User: The target is the ribosomal processing cysteine protease Prp from Lactobacillales: MIRAQIQRDQAGNIVFFGLTGHADAGPYGSDIVCAAVSAVAIGAVNGIEQIAKVKPLVTMDAEAGGHLECRLPADLTVDQAKTAQVILANLALSLESIVADYADYVTLKYKVEA

The starting binder is this nanobody: EVQLVESGGGVVQPGGSLRLSCVASRISYIHLFMAWYRQTPGNQRDWLATISIFKFEEYADSVKGRFTVSRDNAKNTVYLQMNSLRPEDTALYYCRDFILDYWGQGTLVTVSS

Backbone model:
């Protein structure tokens, strides 16, 4: 089971996303759910860095369970914040689409930070 | 050009309910994320709720359990059902396309005895 989490601040902006776990799929190499989730998540990290020009706070642990966390830093310019929100909204939409088709393998939870 | 038009605001007593609507003018344009905000004089706009094209719903803590966001994709309309209204809910209410960063003109909600 892959567990995805997206967090918004009190202004409604996406400030964090995280992924944990594995898709307990069939044979190795046929696990398209893990590939899809990894592609969209890594694409979002790269987009924040290369397109929004923001260095995100990233934690990654590829051992045993897979683990990726990405948090936006404080004090973004208006343009950086807008671009980052578009990238993160696209990630959220992509994860929702994957969950809609593969709910037995992926969950997505939204939370609001204090 | 895309226009968002809010409606359904008005005056209601504490404990009452109102349903706000937000109609998008361009039916062929797909609004992937729509959000509701509110603003009191002298303050920034406060986020209330967000709904995706797939109807995933999110709420600010201040309104969770009292407000419900919904959408009718065929009518290009987003709704905010507001229950158990309190005087502190008095504000100008806006809908927003989160991706385009486009806002409506707002609809006024007044909660008073």
């Amino acid at each position: 089971m892959i567990r995805a989490q997206i967090q918004r601040d009190q202004a409604g902006n996406i400030v964090f996303f995280g992924l944990t776990g594995h898709a307990d799929a069939g044979p190795y190499g046929s696990d398209i759910v893990c590939a899809a989730v990894s592609a969209v998540a890594i694409g979002a990290v790269n987009g924040i860095e290369q397109i929004a020009k923001v260095k995100p706070l990233v934690t990654m642990d590829a051992e045993a369970g897979g683990h990726l966390e990405c948090r936006l830093p404080a004090d973004l310019t208006v343009d950086q914040a807008k671009t980052a929100q578009v990238i993160l909204a696209n990630l959220a939409l992509s994860l929702e689409s994957i969950v809609a088709d593969y709910a037995d393998y992926v969950t997505l939870k939204y939370k609001v930070e204090a | 050009e895309v226009q968002l038009v809010e409606s359904g605001g008005g005056v209601v007593q504490p404990g009452g309910s109102l349903r706000l609507s937000c109609v998008a003018s361009r039916i062929s344009y797909i609004h992937l994320f729509m959000a509701w905000y509110r603003q009191t004089p002298g303050n920034q706009r406060d986020w209330l709720a967000t709904i995706s094209i797939f109807k995933f719903e999110e709420y600010a803590d201040s309104v969770k359990g009292r407000f419900t966001v919904s959408r009718d994709n065929a009518k290009n309309t987003v709704y905010l059902q507001m229950n158990s209204l309190r005087p502190e809910d008095t504000a100008l209410y806006y809908c927003r396309d989160f991706i385009l960063d486009y806002w409506g003109q707002g609809t006024l909600v007044t909660v008073s005895s």

How does it sit?

Expert: Every structure and outcome here comes from prediction, not measurement. Numbering is sequential along each chain, with no antibody scheme. The binder's Leu32 and Phe33 (CDR1), Ser52 and Phe54 (CDR2) and Phe98 (CDR3) line a target helix carrying Gln85, Ala89, Leu93, Glu96 and Ser97. Its Thr50, Phe56 and Glu58 reach strands bearing the target's Arg8 and Tyr110, while framework Tyr37 and Trp47 meet the target loop around Ala11.

User: What does Phe98Trp do to the binder?

Expert: Phe98 rests on the target's Gln85 and Ala89. Predicted binding is weaker with tryptophan, and no reliable pose emerges. The larger ring may be hard to seat in this setting.

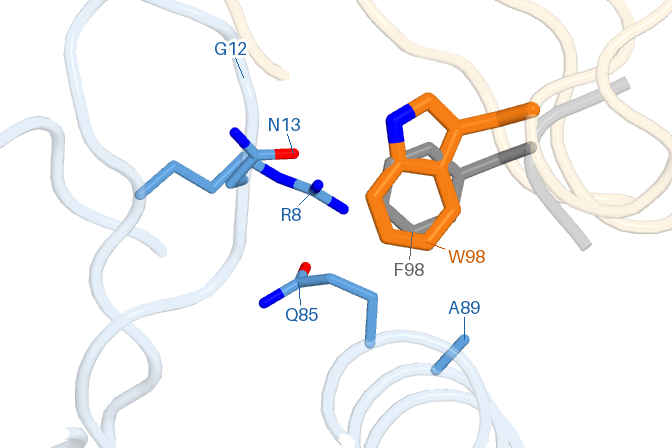
Phe98Trp near the target's Gln85 and Ala89, with the old side chain gray, the new one orange and target residues blue. In every panel, a dashed line is a polar contact in that particular model; some don't hold up in repeat predictions, and the text doesn't count them.

User: And Ser52Arg?

Expert: Ser52 hydrogen-bonds to the target's Glu96. The mutant scores below the start and has no dependable pose. Arginine complements glutamate in charge, but may be too long for this spot.

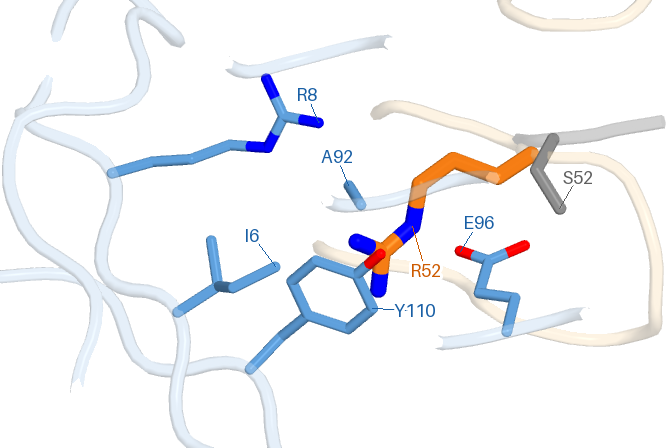
Ser52Arg, laid onto the earlier pose, near the target's Arg8 and Glu96.

User: What about Phe33Leu with Phe98Leu?

Expert: Both rings touch the target's Ala89, with Phe33 also on Leu93 and Phe98 on Gln85. The predicted effect is negative, and the placement is uncertain. Leucines may cover the helix less well, though neither change is isolated.

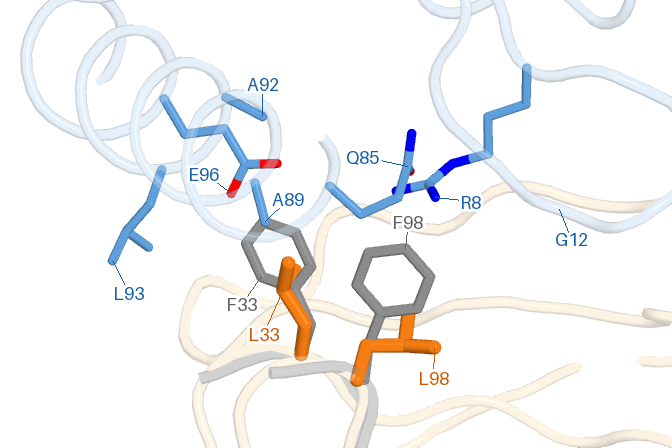
Phe33Leu and Phe98Leu, laid onto the earlier pose, near the target's Gln85, Ala89 and Leu93.

User: Suppose Phe54Arg accompanies Phe98Trp?

Expert: Phe54 lies against the target's Leu93 and Ser97, and Phe98 against Gln85 and Ala89. Predicted binding is stronger, making this the best design so far. Arg54 leans on Glu96 and Ser97 and hydrogen-bonds to Ser97, while Trp98 keeps the old contacts and reaches the target's Ile14. Since Phe98Trp alone loses ground, Arg54 makes the difference in this pairing, probably by suiting a polar, acidic stretch of helix.

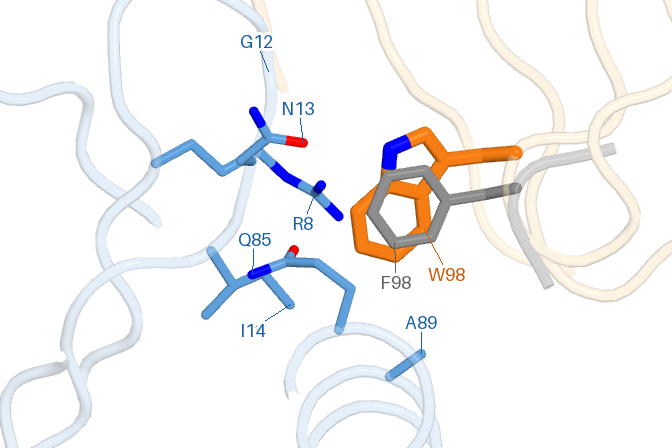
Phe98Trp near the target's Ile14, Gln85 and Ala89.

User: From there, Phe33Trp with Arg54Ile?

Expert: Phe33 covers the target's Ala89 and Leu93, and Arg54 engages Glu96 and Ser97. This is a much poorer predicted binder, with no trustworthy pose. Isoleucine cannot make arginine's hydrogen bond, and tryptophan may crowd the helix; either could be responsible.

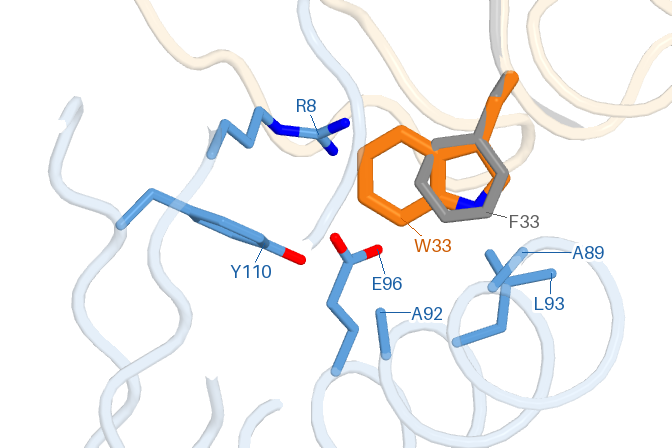
Phe33Trp near the target's Ala89 and Leu93.

User: How about Leu32Phe with Phe56Tyr?

Expert: Leu32 touches the target's Leu93, and Phe56 now lies across Glu96, Leu108 and Tyr110. The pair is predicted to boost binding, and both changes carry forward. The new residues keep the same partners. Elsewhere, the binder's Trp47 gains contact with the target's Gln10 and its Asp61 hydrogen-bonds to that residue, while its Tyr37 loses a hydrogen bond to the target's Ala11 backbone. A small resettling may explain the gain, which cannot be assigned to either change.

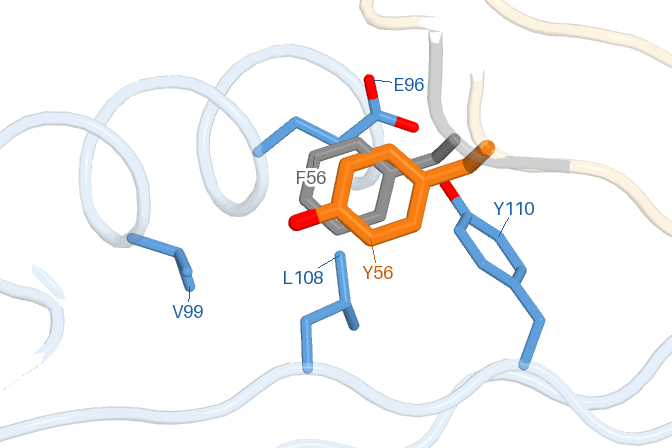
Phe56Tyr near the target's Glu96, Leu108 and Tyr110.

User: What follows from Phe33Ile with Tyr59Met?

Expert: Phe33 sits on the target's Ala89 and Leu93, while Tyr59 only grazes Val112. The mutant scores far below the best design so far. Both replacements retain those contacts, but the binder's Ile99 loses touch with Ala89. Packing may be looser, though the contacts hardly explain so large a drop.

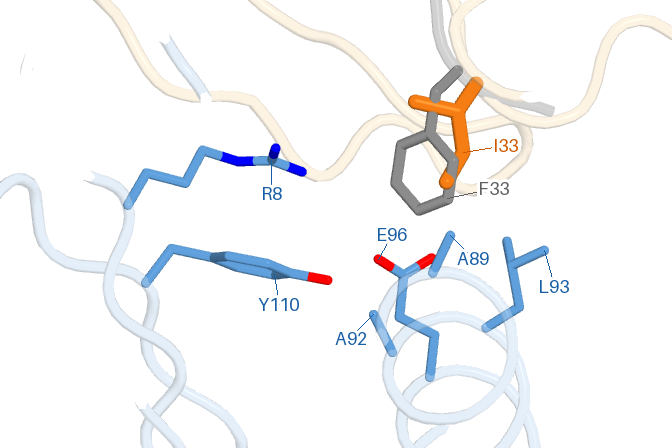
Phe33Ile near the target's Ala89 and Leu93.

User: And Glu58Trp alone?

Expert: Glu58 contacts the target's Tyr110 and forms a salt bridge with Arg8. Predicted binding is much weaker, and the model finds no convincing pose. A bulky neutral ring cannot supply that charge pairing, which is the likely cost.

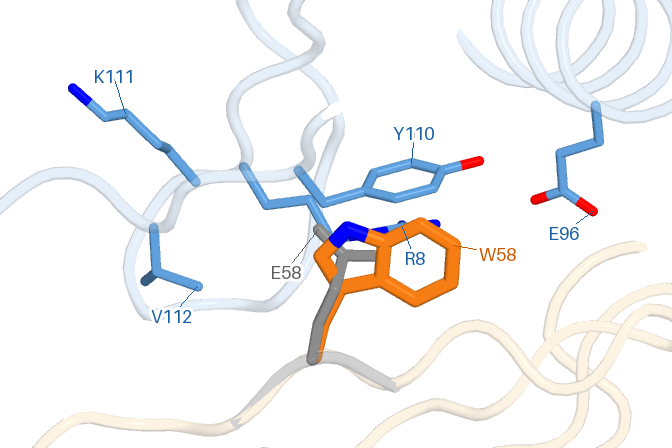
Glu58Trp, laid onto the earlier pose, near the target's Arg8 and Tyr110.

User: What of Ser52Lys with Trp98Tyr?

Expert: Ser52 bonds to the target's Glu96, and Trp98 now rests on Ile14 and Gln85. The predicted effect is strongly negative, leaving the pose unresolved. Lysine may be too long, as suspected for arginine at 52, but the smaller ring at 98 could also contribute.

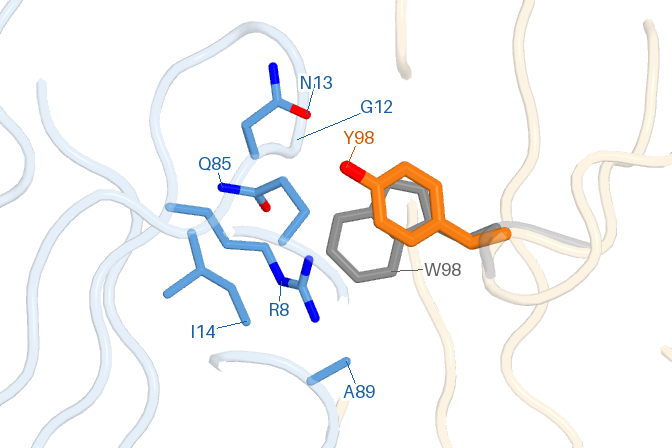
Trp98Tyr, laid onto the earlier pose, near the target's Ile14 and Gln85.

User: How does Arg54Trp fare?

Expert: Arg54 lies along the target's Glu96 and hydrogen-bonds to Ser97. Tryptophan is predicted to diminish binding sharply, with no reliable pose. Its rigid ring probably cannot match arginine's flexible reach and charge.

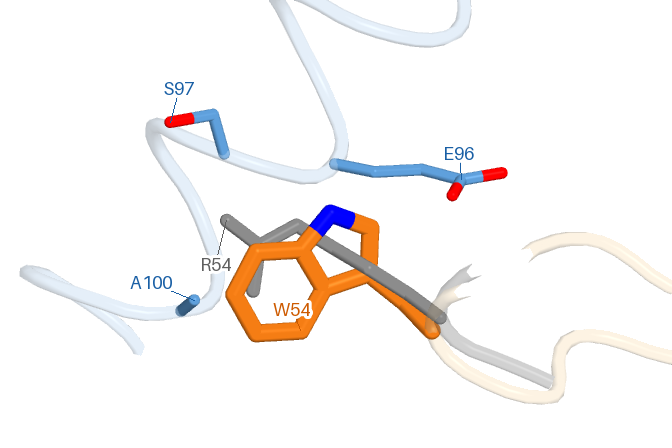
Arg54Trp near the target's Glu96, Ser97 and Ala100.

User: And Arg54Phe, restoring the original residue?

Expert: This replaces the same link to the target's Glu96 and Ser97. The mutant scores far lower and lacks a settled pose. Phenylalanine is tolerated in the starting design, so the need for arginine seems to depend on the other changes, perhaps Trp98.

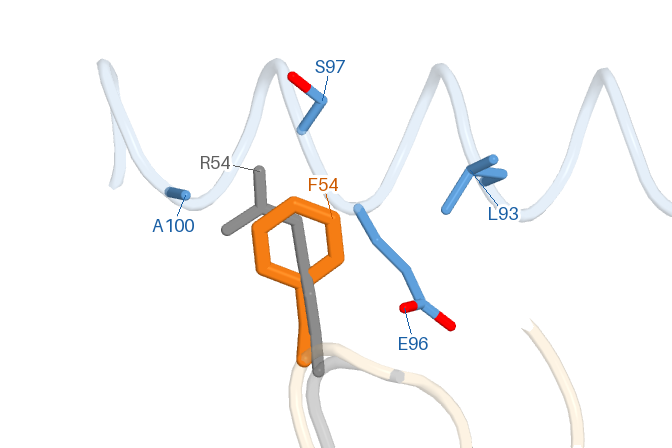
Arg54Phe near the target's Leu93, Glu96 and Ser97.

User: What about Tyr56Gly with Trp98Gln?

Expert: Tyr56 spans the target's Glu96, Leu108 and Tyr110, and Trp98 meets Ile14 and Gln85. Predicted binding is far weaker, and the placement is doubtful. Losing both aromatic rings probably removes much of the packing, though their shares are unknown.

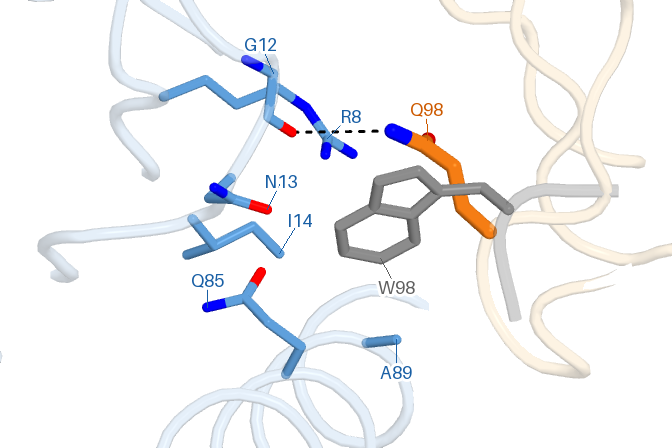
Trp98Gln near the target's Ile14, Gln85 and Ala89.

User: Then Trp98Lys by itself?

Expert: The ring being replaced touches the target's Ile14 and Gln85. The result is a much poorer predicted binder without a credible pose. A slender, charged chain presumably covers this partly nonpolar patch badly.

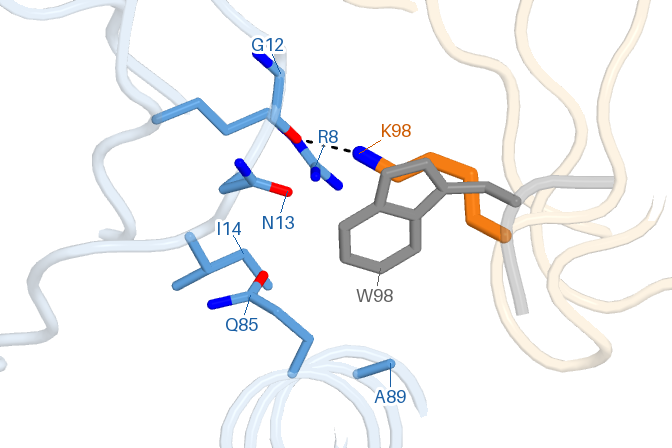
Trp98Lys near the target's Ile14, Gln85 and Ala89.

User: What does Arg54Met do?

Expert: Arg54 is again the partner of the target's Glu96 and Ser97. The predicted effect is heavily negative, with no dependable pose. Methionine is long and flexible too, which suggests that arginine's charged, hydrogen-bonding tip matters.

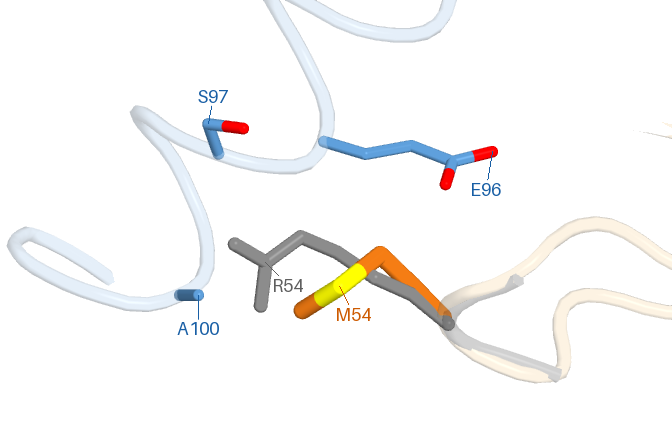
Arg54Met near the target's Glu96, Ser97 and Ala100.

User: And Ser52Thr with Glu58Arg?

Expert: Ser52 bonds to the target's Glu96, while Glu58 pairs with Arg8 and touches Tyr110. Together the changes are predicted to diminish binding greatly, and no clear pose results. Arginine facing Arg8 would turn attraction into repulsion, although threonine's extra methyl group may also interfere.

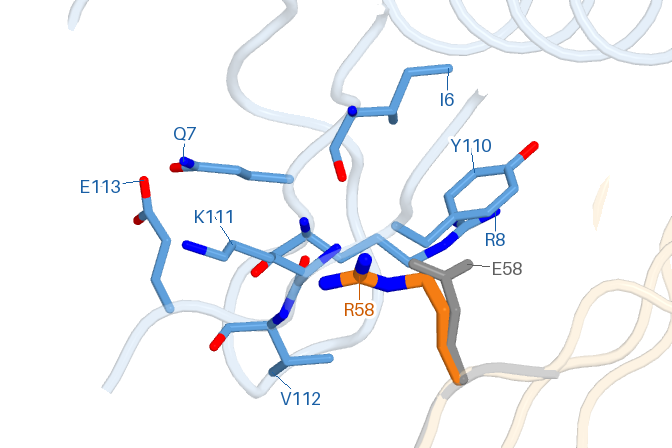
Glu58Arg, laid onto the earlier pose, near the target's Arg8 and Tyr110.

User: How about Ile53Leu with Arg54Asp?

Expert: Ile53 just brushes the target's Leu93, and Arg54 contacts Glu96 and Ser97. The mutant scores far below the best design so far, its pose uncertain. A short acid near Glu96 is a plausible cause, but leucine's part is not separated.

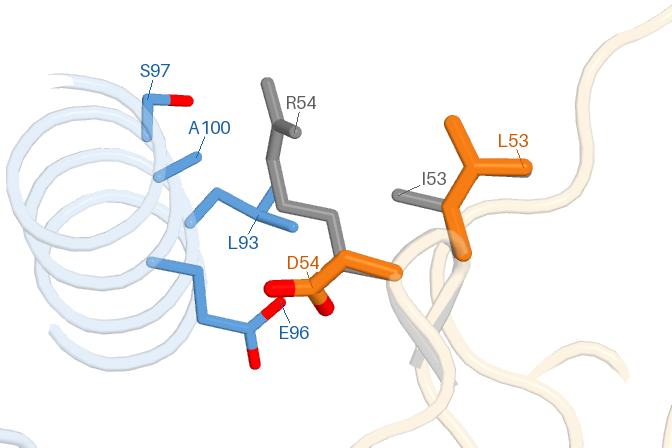
Arg54Asp and Ile53Leu, laid onto the earlier pose, near the target's Leu93, Glu96 and Ser97.

User: What happens with Thr50Ile and Ile53Trp?

Expert: Thr50 sits against the target's Arg8, and Ile53 skims Leu93. Predicted binding is much weaker, with no trustworthy placement. Added bulk at either position, or the lost hydroxyl near Arg8, might be responsible.

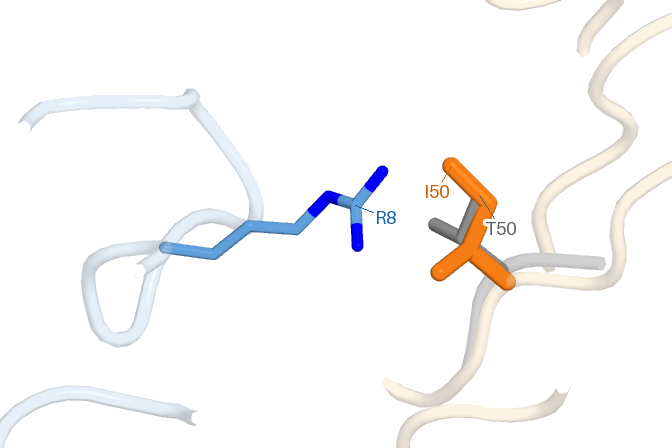
Thr50Ile beside the target's Arg8.

User: And Phe32Pro?

Expert: Phe32 rests on the target's Leu93. This mutant is a far better predicted binder and becomes the best design so far. Pro32 touches the same leucine, so the contacts do not explain the gain. Proline restricts the backbone and may hold CDR1 in a favorable shape.

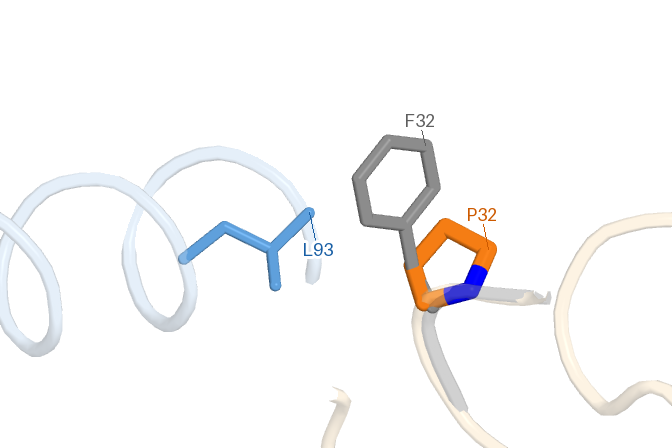
Phe32Pro beside the target's Leu93.

User: On that design, Tyr56Asp with Ile99Thr?

Expert: Tyr56 covers the target's Glu96, Leu108 and Tyr110, and Ile99 touches Ala89. The predicted effect is strongly negative, and the binder shifts. Asp56 forms a salt bridge with the target's Lys109, and Thr99 meets Leu93. The binder's Pro32 slides from Leu93 to Glu96, while its Phe33 leaves the helix for Arg8 and Tyr110. The new charge pair apparently cannot repay the disrupted packing.

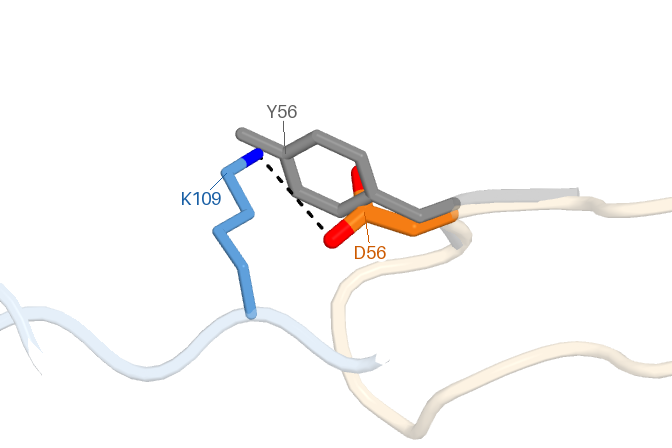
Tyr56Asp near the target's Lys109, with the old binder laid onto the new pose.

User: Which design is best overall?

Expert: The one carrying Leu32Pro, Phe54Arg, Phe56Tyr and Phe98Trp. It scores far above the start, and its predicted interface is confident.

Its sequence is: EVQLVESGGGVVQPGGSLRLSCVASRISYIHPFMAWYRQTPGNQRDWLATISIRKYEEYADSVKGRFTVSRDNAKNTVYLQMNSLRPEDTALYYCRDWILDYWGQGTLVTVSS

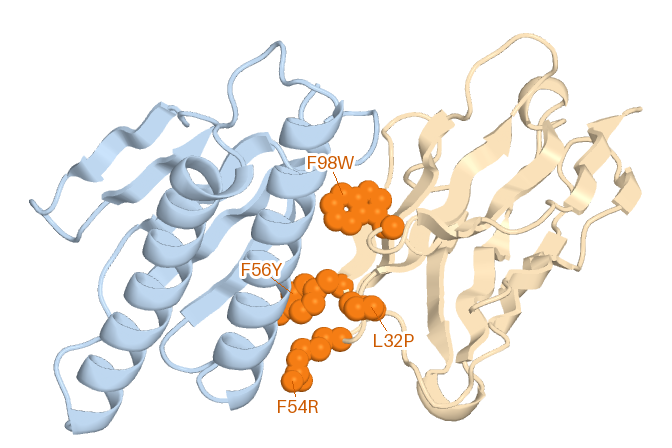
The final complex, with the target pale blue, the binder pale orange and side chains that differ from the start as orange spheres.

User: What does this target want from a binder?

Expert: The predictions favor nonpolar cover for the target's Ala89 and Leu93, from the binder's Pro32, Phe33 and Ile99. Further along the helix they favor polar partners: small Ser52 for Glu96, and Arg54 for Glu96 and Ser97. On the strands, they favor an acid at binder position 58 facing Arg8, with Thr50 nearby and an aromatic at 56 over Leu108 and Tyr110. The binder's Trp47 and Asp61 hold the target loop around Gln10, and its Trp98, favored in the company of Arg54, reaches Ile14 and Gln85.

They disfavor long basic residues at 52, nonpolar replacements for Arg54, loss of the acid at 58 and lysine at 98. Mutants that remove the rings at 33 or 56 also have weaker predicted binding, though that evidence comes only from paired changes.